# Variants of a minibinder against a Flavobacterium CHAT domain-containing protein

Target sequence: MSIANLYDKNIFCLEGDWESDLRKKSSVQSALQLLEANLEIATIYKTCSTYEEFCNRLFTLTRDKRIYKKYSIIYLAFHGRKNKIQIGDDHYTLDQIGNQFENVLQDKILHFGSCKTLFIEEKKAMEFLHKTGALAISGYAKNIDFISSTVFDVLYFEMCQNYVEMEAIERNMLKNYKELCEALDFKIYY

Starting binder, 64 residues: MPSSSSSGGPPESPRARRVAVVAGARLVIKSSRTSEDAARNFLDSLSDDELRDVLEEVRRLRRQ

Predicted complex (target, then binder):
Amino acid sequence: MSIANLYDKNIFCLEGDWESDLRKKSSVQSALQLLEANLEIATIYKTCSTYEEFCNRLFTLTRDKRIYKKYSIIYLAFHGRKNKIQIGDDHYTLDQIGNQFENVLQDKILHFGSCKTLFIEEKKAMEFLHKTGALAISGYAKNIDFISSTVFDVLYFEMCQNYVEMEAIERNMLKNYKELCEALDFKIYY
Amino acid sequence: MPSSSSSGGPPESPRARRVAVVAGARLVIKSSRTSEDAARNFLDSLSDDELRDVLEEVRRLRRQ
């Protein structure tokens, strides 16, 4: 593997509403800014308050593979619970999302920046991958705090730039960040 | 943010918190070389306790 030749996994981010208190400024946008400053990769960031927006934006990304071909990482920053993300006022399971995006996520790395979404059995993860064509899904099986998850998301996306194979990415995350991986119950399926 | 409604309380591992703070501080230092705005925006996203820990670690790393 050549580490120097693997940059350009650009990041497409959808971020939901975290807080009902309109004064709060919580956002993963700062993590994307760190990545752009450190890695010279491009990011697209969009807020996403409805399932209709979620679907329309992901279909736009995936429909024209020439325009968005470098956007291999889809970063989904939403409230989570076991096997679900919250979009708007509703929760959606991996099965519902997989059915919506059947055969349209080829070669994408989907990262769930949300609590507990990947507290699931491997069988369910593999069904999602087979249904959607995604290269991998990643996320957390525990409740997570902001600094740990935000820092970990950045470290993970940096690692994604260094390797072609998801196995190498997983191995090096465990080698270099074992304590964080364990504390956050980081999960990756490919 | 992952989950503000269930992100309450400290991390489950004090050692994991320290690792995250060190890594965060290093990211801030690296980013400030290319974009002070990116580093500032990340620091602004932290709670008071998180910010204090990261800034203390930034000071420690700069003394090395």

The site was largely helical. The binder's helix 1 lay along target S148, V154, E179 and L180 and reached A37 and N38. Helix 2 met target Q33, L34, F146 and T150, while helix 3 touched I147. The binder's N-terminal loop extended toward target W18, I144 and F146.

All structures and effects on binding described here were computed, not measured.

## 1. P2->H + L27->Y

Predicted affinity was lower than for the starting design. P2, in the N-terminal loop, had rested against target I144, F146 and S149, and L27 in helix 1 against target V154. The larger aromatic replacements may have fitted poorly, but the variant could not be placed reliably enough to tell.

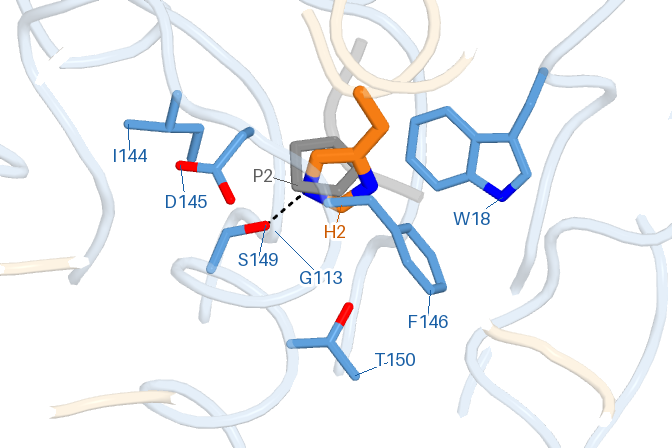
P2->H near target I144, F146 and S149, with the old side chain gray, the new one orange and target residues blue. In every panel, a dashed line is a polar contact in that particular model; the text counts only contacts that most of the models share.

## 2. S3->N + A38->L

The predicted effect was strongly negative. Loop residue S3 had only grazed target H79, C115 and I144, whereas A38 in helix 2 sat against target Q33. Leucine may have needed more room than that contact allowed, although no dependable complex emerged and the two mutations were not separated.

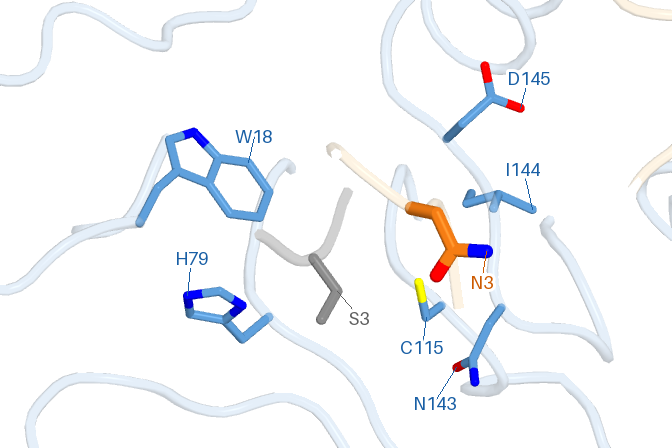
S3->N laid onto the earlier design's pose, near target H79, C115 and I144.

## 3. P2->R + G24->A

Predicted affinity was essentially unchanged, and the start remained the working design. Arginine reduced proline's packing to light contact with target I144 and F146. In helix 1, G24 had skimmed target V151, and alanine's methyl group added only a faint touch on I147. Binder M1 and F42 lost contact with target S26 and T150, respectively. Close packing at position 2 appeared dispensable in this combination.

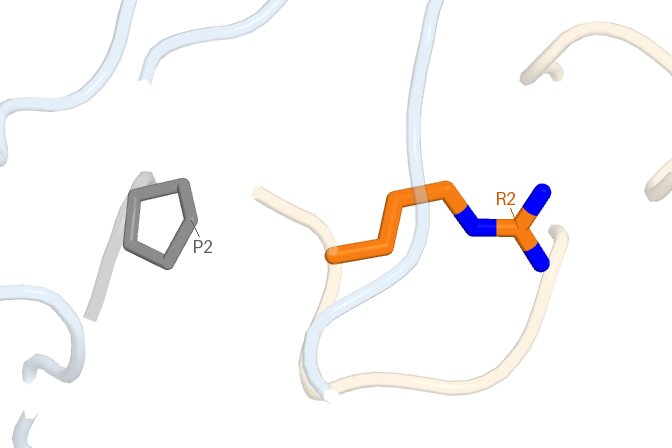
P2->R with the old binder laid onto the new pose and no target residue close enough to be drawn.

## 4. P2->T + L27->W

This pair had a negative predicted effect. Tryptophan extended position 27 from target V154 to L34, N38 and E158, and binder A20 gained contact with target V151. However, T2 found no stable partner, binder M1 left target W18 and S26, and binder F42 left target T150. Those losses may have outweighed the broader reach of the indole ring.

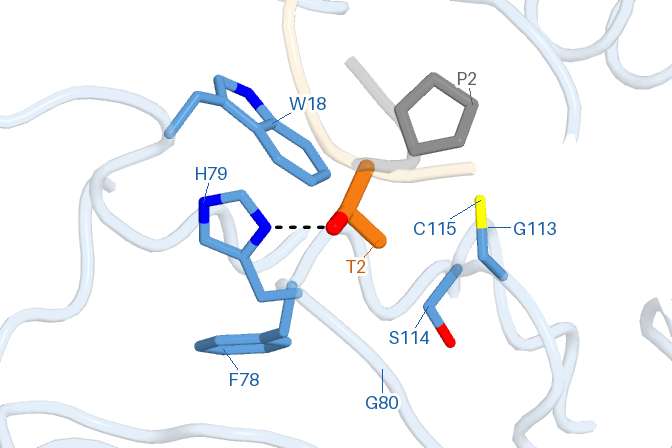
P2->T with target W18, H79, G113 and C115.

## 5. A23->M + L27->V

Predicted affinity was much lower. The two positions lay one turn apart on helix 1, with A23 brushing target V151 and L155, and L27 meeting target V154. The variant's placement was uncertain. Valine is shorter than leucine and less favorable in a helix, while methionine needs more space than alanine, so either could have disturbed this face.

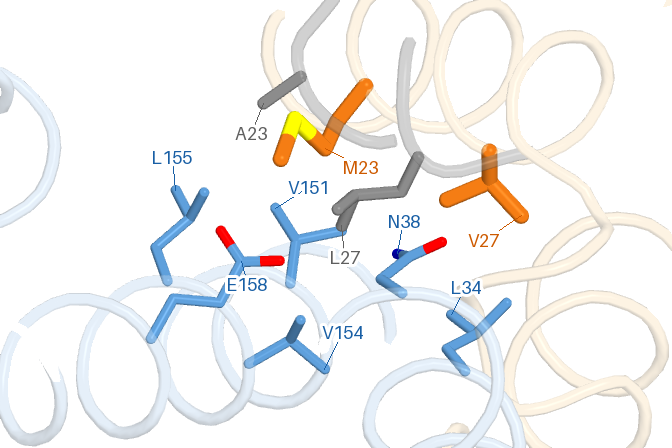
A23->M + L27->V laid onto the earlier design's pose, beside target V151, V154 and L155.

## 6. P2->Q + V54->M

The pair was strongly negative in its predicted effect, and no reliable binding mode was found. Glutamine replaced the proline beside target I144, F146 and S149. V54 in helix 3 had made only marginal contact with target I147. Since variant 3 had tolerated losing proline, methionine disturbing the binder's own packing was one possibility, but the contacts did not settle it.

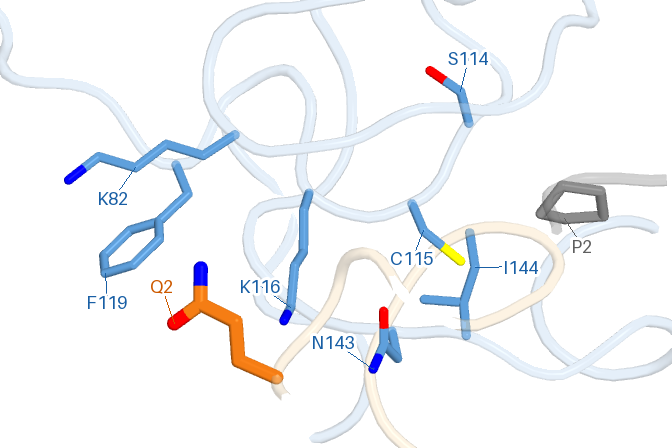
P2->Q laid onto the earlier design's pose, near target C115, N143 and I144.

## 7. A20->F + T34->Q

These helix 1 mutations gave much lower predicted affinity. A20 had fitted against target S148, and T34 had hydrogen-bonded to the backbone of target A37. A phenyl ring could have crowded the first site, and glutamine could have overshot the short polar contact at the second. The new complex was too uncertain to confirm either idea.

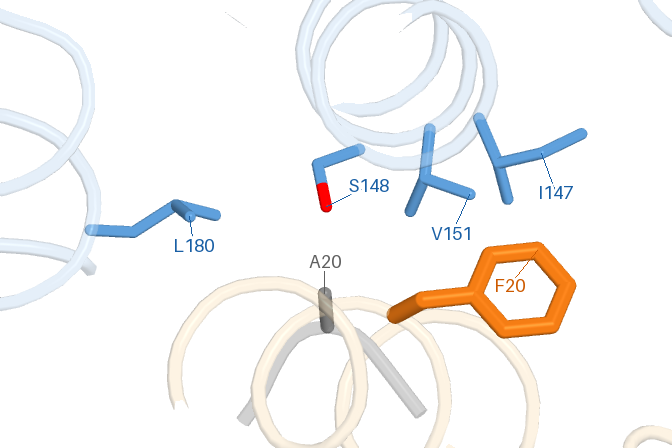
A20->F among target I147, S148, V151 and L180.

## 8. S7->R + S31->A

Predicted affinity was much higher, and this variant became the working design. Loop residue S7 had lacked a consistent partner. R7 lay against target W18, G113 and F146, hydrogen-bonded to Y75, S149 and the G113 backbone, and formed a salt bridge with D153. Its backbone also paired with that of target F146. Arginine's long stem and charged tip seemed suited to this mixed aromatic and polar region.

In helix 1, A31 lost serine's side-chain hydrogen bond to target N38 but kept the backbone one. The binder also shifted, bringing its S6 onto target H79 and its L27 onto target L155, while M1 lost its contacts. Neither mutation could be credited alone.

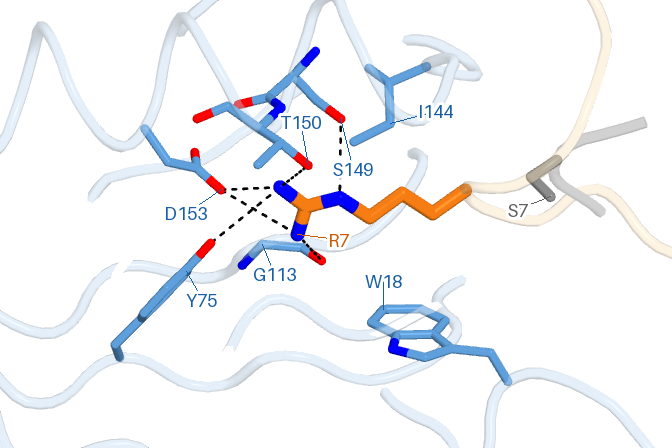
S7->R with the old binder laid onto the new pose, among target W18, Y75, G113, S149 and D153.

## 9. A16->G + L46->A

Against the new working design, the predicted effect was strongly negative. A16 in helix 1 had lightly touched target S148, L180 and A183. L46, in the loop after helix 2, had covered target F146 and I147. No trustworthy arrangement resulted, perhaps because alanine removed hydrophobic surface, glycine loosened the helix, or both.

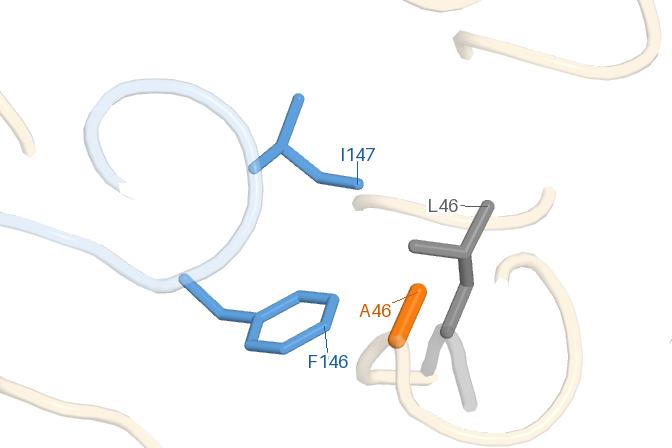
L46->A beside target F146 and I147.

## 10. R7->M + G24->A

The predicted effect was neutral, and neither mutation was kept. Methionine gave up arginine's entire network and merely brushed target N143, while A24 again skimmed target I147 and V151. The binder shifted, with its P2 gaining target F146 and its S6 losing target H79. The contacts did not explain why so much could be lost without penalty, which cautioned against attributing the gain in variant 8 to the salt bridge alone.

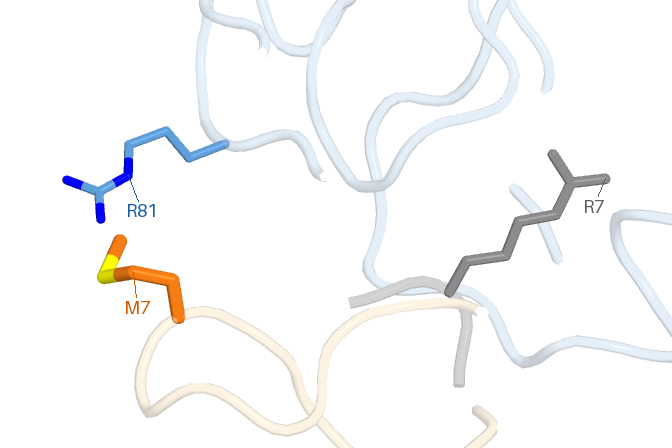
R7->M with the old binder laid onto the new pose, near target R81.

## 11. T34->Q + F42->L

Predicted affinity was far lower, with the binder's position unresolved. T34 had both touched target A37 and hydrogen-bonded to its backbone, and F42 in helix 2 had leaned on target S30 and L34. Leucine remained hydrophobic but lacked the broad aromatic face. This was the second large loss involving T34->Q, each time with another mutation that could have been responsible.

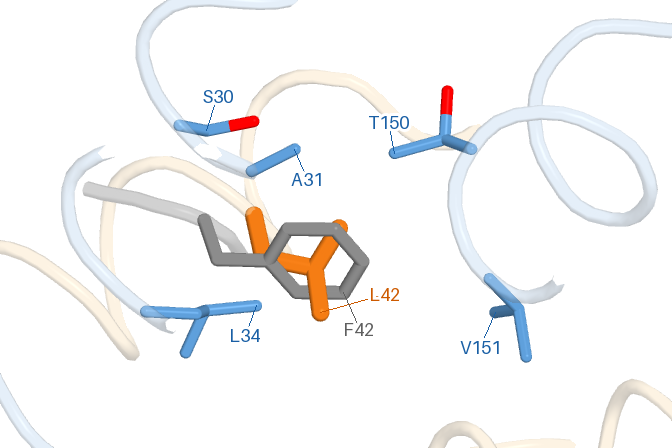
F42->L near target S30, L34 and T150.

## 12. R7->S + F42->L

A strongly negative predicted effect followed, and the new contacts could not be assigned. Serine lacked the reach and charge that had linked R7 to target D153, while leucine again removed the ring beside target S30 and L34. Because variant 10 had tolerated losing arginine, suspicion fell on F42->L, although it was not isolated.

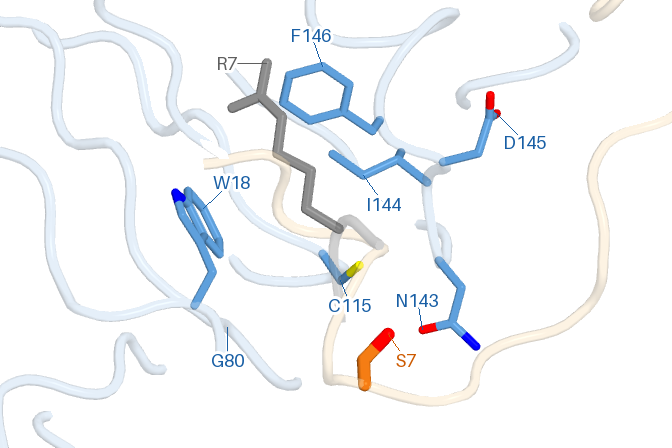
R7->S laid onto the earlier design's pose, near target W18, I144 and F146.

## 13. E12->P + A23->H

Predicted affinity was higher, and both mutations entered the working design. In the loop, E12 had contacted target N143, whereas P12 settled against target A183. In helix 1, histidine replaced alanine's slight contacts with fuller packing against target L155 and Y177. Binder S6 lost its packing with target H79. The imidazole ring plausibly filled spare room, and proline may have stiffened the loop, but their shares of the gain were unknown.

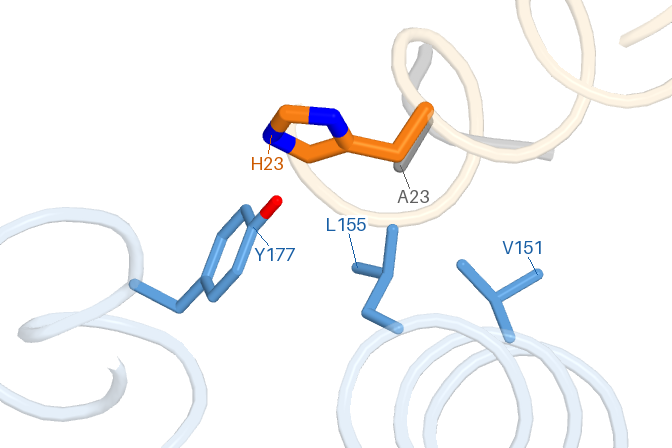
A23->H beside target V151, L155 and Y177.

## 14. S4->N + L27->R

This variant had much lower predicted affinity and no well-defined placement. Loop residue S4 had only glanced off target W18. L27 had nestled against target V154 and L155, with a backbone hydrogen bond to target N38. Putting a charge on that hydrophobic patch seemed the likelier cause.

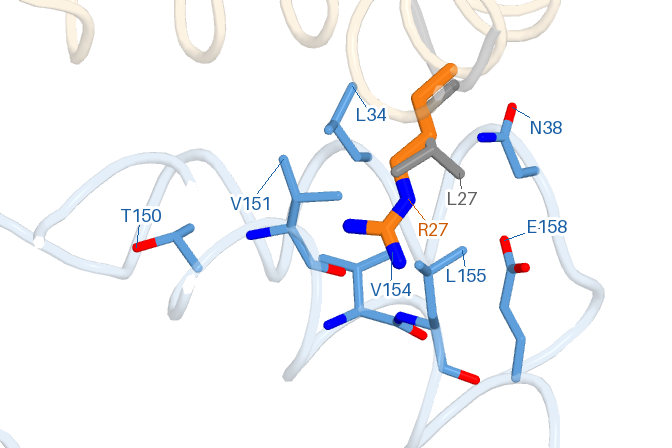
L27->R laid onto the earlier design's pose, near target N38, V154, L155 and E158.

## 15. R7->G + L27->Y

The predicted effect was large and negative. Y27 kept target V154 and the backbone bond to N38, gave up L155, and added packing with L34, L35 and N38 plus a hydrogen bond to E158. Glycine lost R7's links to target G113, I144, T150 and D153, and binder S6 left target W18. A more flexible, detached loop may have been costly, though tyrosine had also accompanied a loss in variant 1.

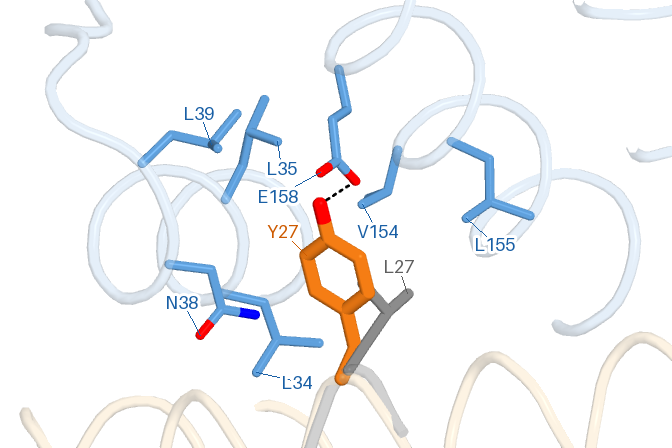
L27->Y among target L34, L35, N38, V154 and E158.

## 16. S6->G + E50->D

The predicted effect was positive, and the pair was carried forward. In the loop, G6 lost serine's packing against target W18 but retained the backbone hydrogen bond to target H79. In helix 3, E50 had placed its negative charge near target D145. The shorter aspartate avoided that approach while still touching target I147. Reduced repulsion was a plausible explanation, as was extra backbone freedom beside R7.

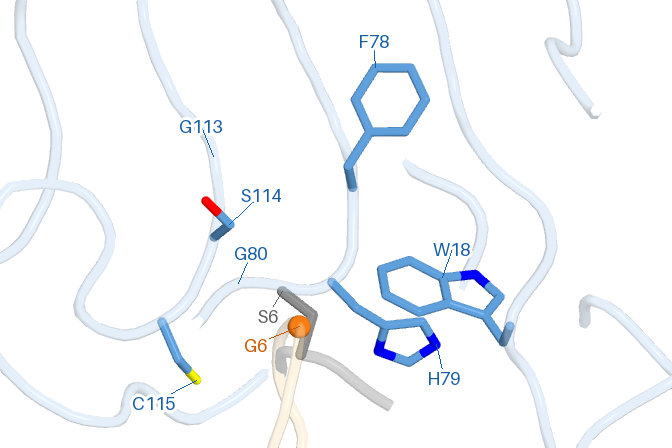
S6->G near target W18, H79 and G113.

## 17. P12->L + R52->E

Predicted affinity stayed about level, so the working design was retained. P12 by now made only light contact with target D145, S148 and A183, and leucine sat more fully against S148, A183 and L184. Position 52 in helix 3 had no lasting target contact with either charge. The added loop packing brought no net benefit in this pairing.

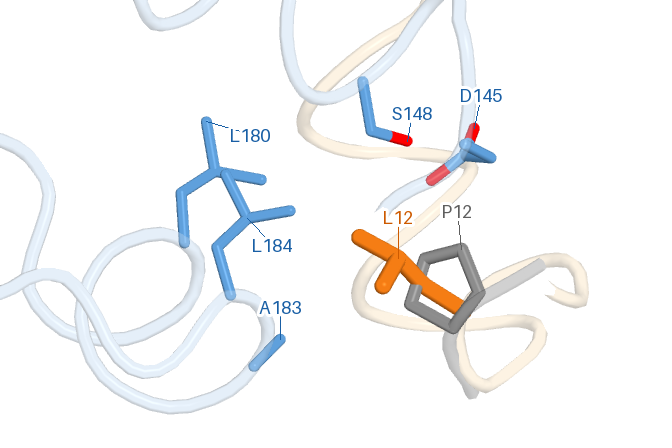
P12->L beside target S148, A183 and L184.

## 18. S13->E + S45->A

These mutations were neutral in predicted effect and were not adopted. Loop residue S13 had brushed target E179, whereas glutamate found no partner. In helix 2, A45 kept contact with target F146 but lost serine's hydrogen bond to target S30, and binder L27 slipped off target L155. The hydroxyl at position 45 appeared nonessential here.

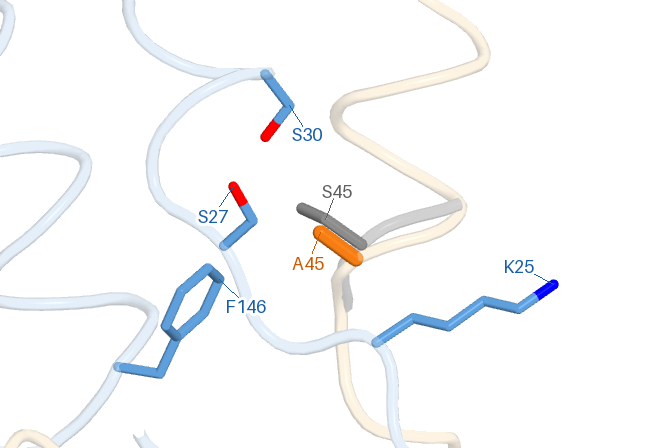
S45->A near target S30 and F146.

## The final design

Variant 16 was the best overall, with much higher predicted affinity than the start. It carried S6->G + S7->R + E12->P + A23->H + S31->A + E50->D.

Final sequence: MPSSSGRGGPPPSPRARRVAVVHGARLVIKASRTSEDAARNFLDSLSDDDLRDVLEEVRRLRRQ

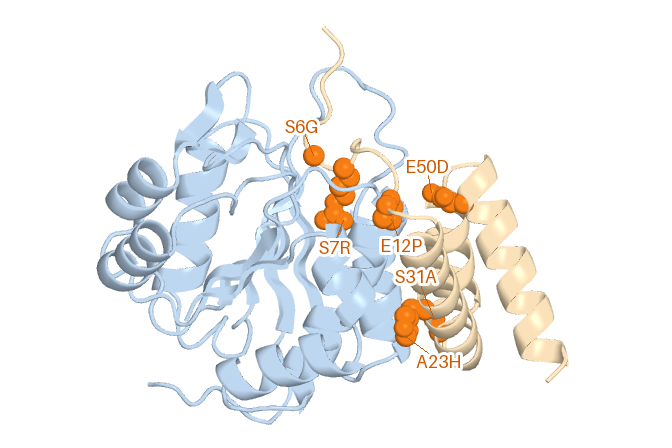
The whole final complex, with the target pale blue, the binder pale orange and side chains that differ from the start as orange spheres.

## What the target wants from a binder

The predictions favored well-fitted hydrophobic side chains across the helical site: binder L27 against target V154 and L155, F42 against target S30 and L34, and L46 against target F146 and I147. Histidine at binder position 23 extended this surface to target Y177. Around it, the best design kept small alanines at 20 and 38, a short hydrogen-bonding threonine at 34, and a salt bridge from binder R15 to target E179, which was never varied. Alanine sufficed at 31, where the backbone bonded to target N38, and aspartate at 50 kept its charge clear of target D145.

In the binder's loop, the favored combination was G6, R7 and P12, with arginine reaching target Y75, S149, T150 and D153. A variant with methionine at 7 held level, while those changing it to serine or glycine fell sharply.

The predictions disfavored variants that replaced binder L27 with an aromatic, charged or shorter residue, enlarged A20 or A38, lengthened T34, or trimmed F42 or L46. All mutations came in pairs, so these preferences remain inferences, and added contacts alone did not ensure higher predicted affinity.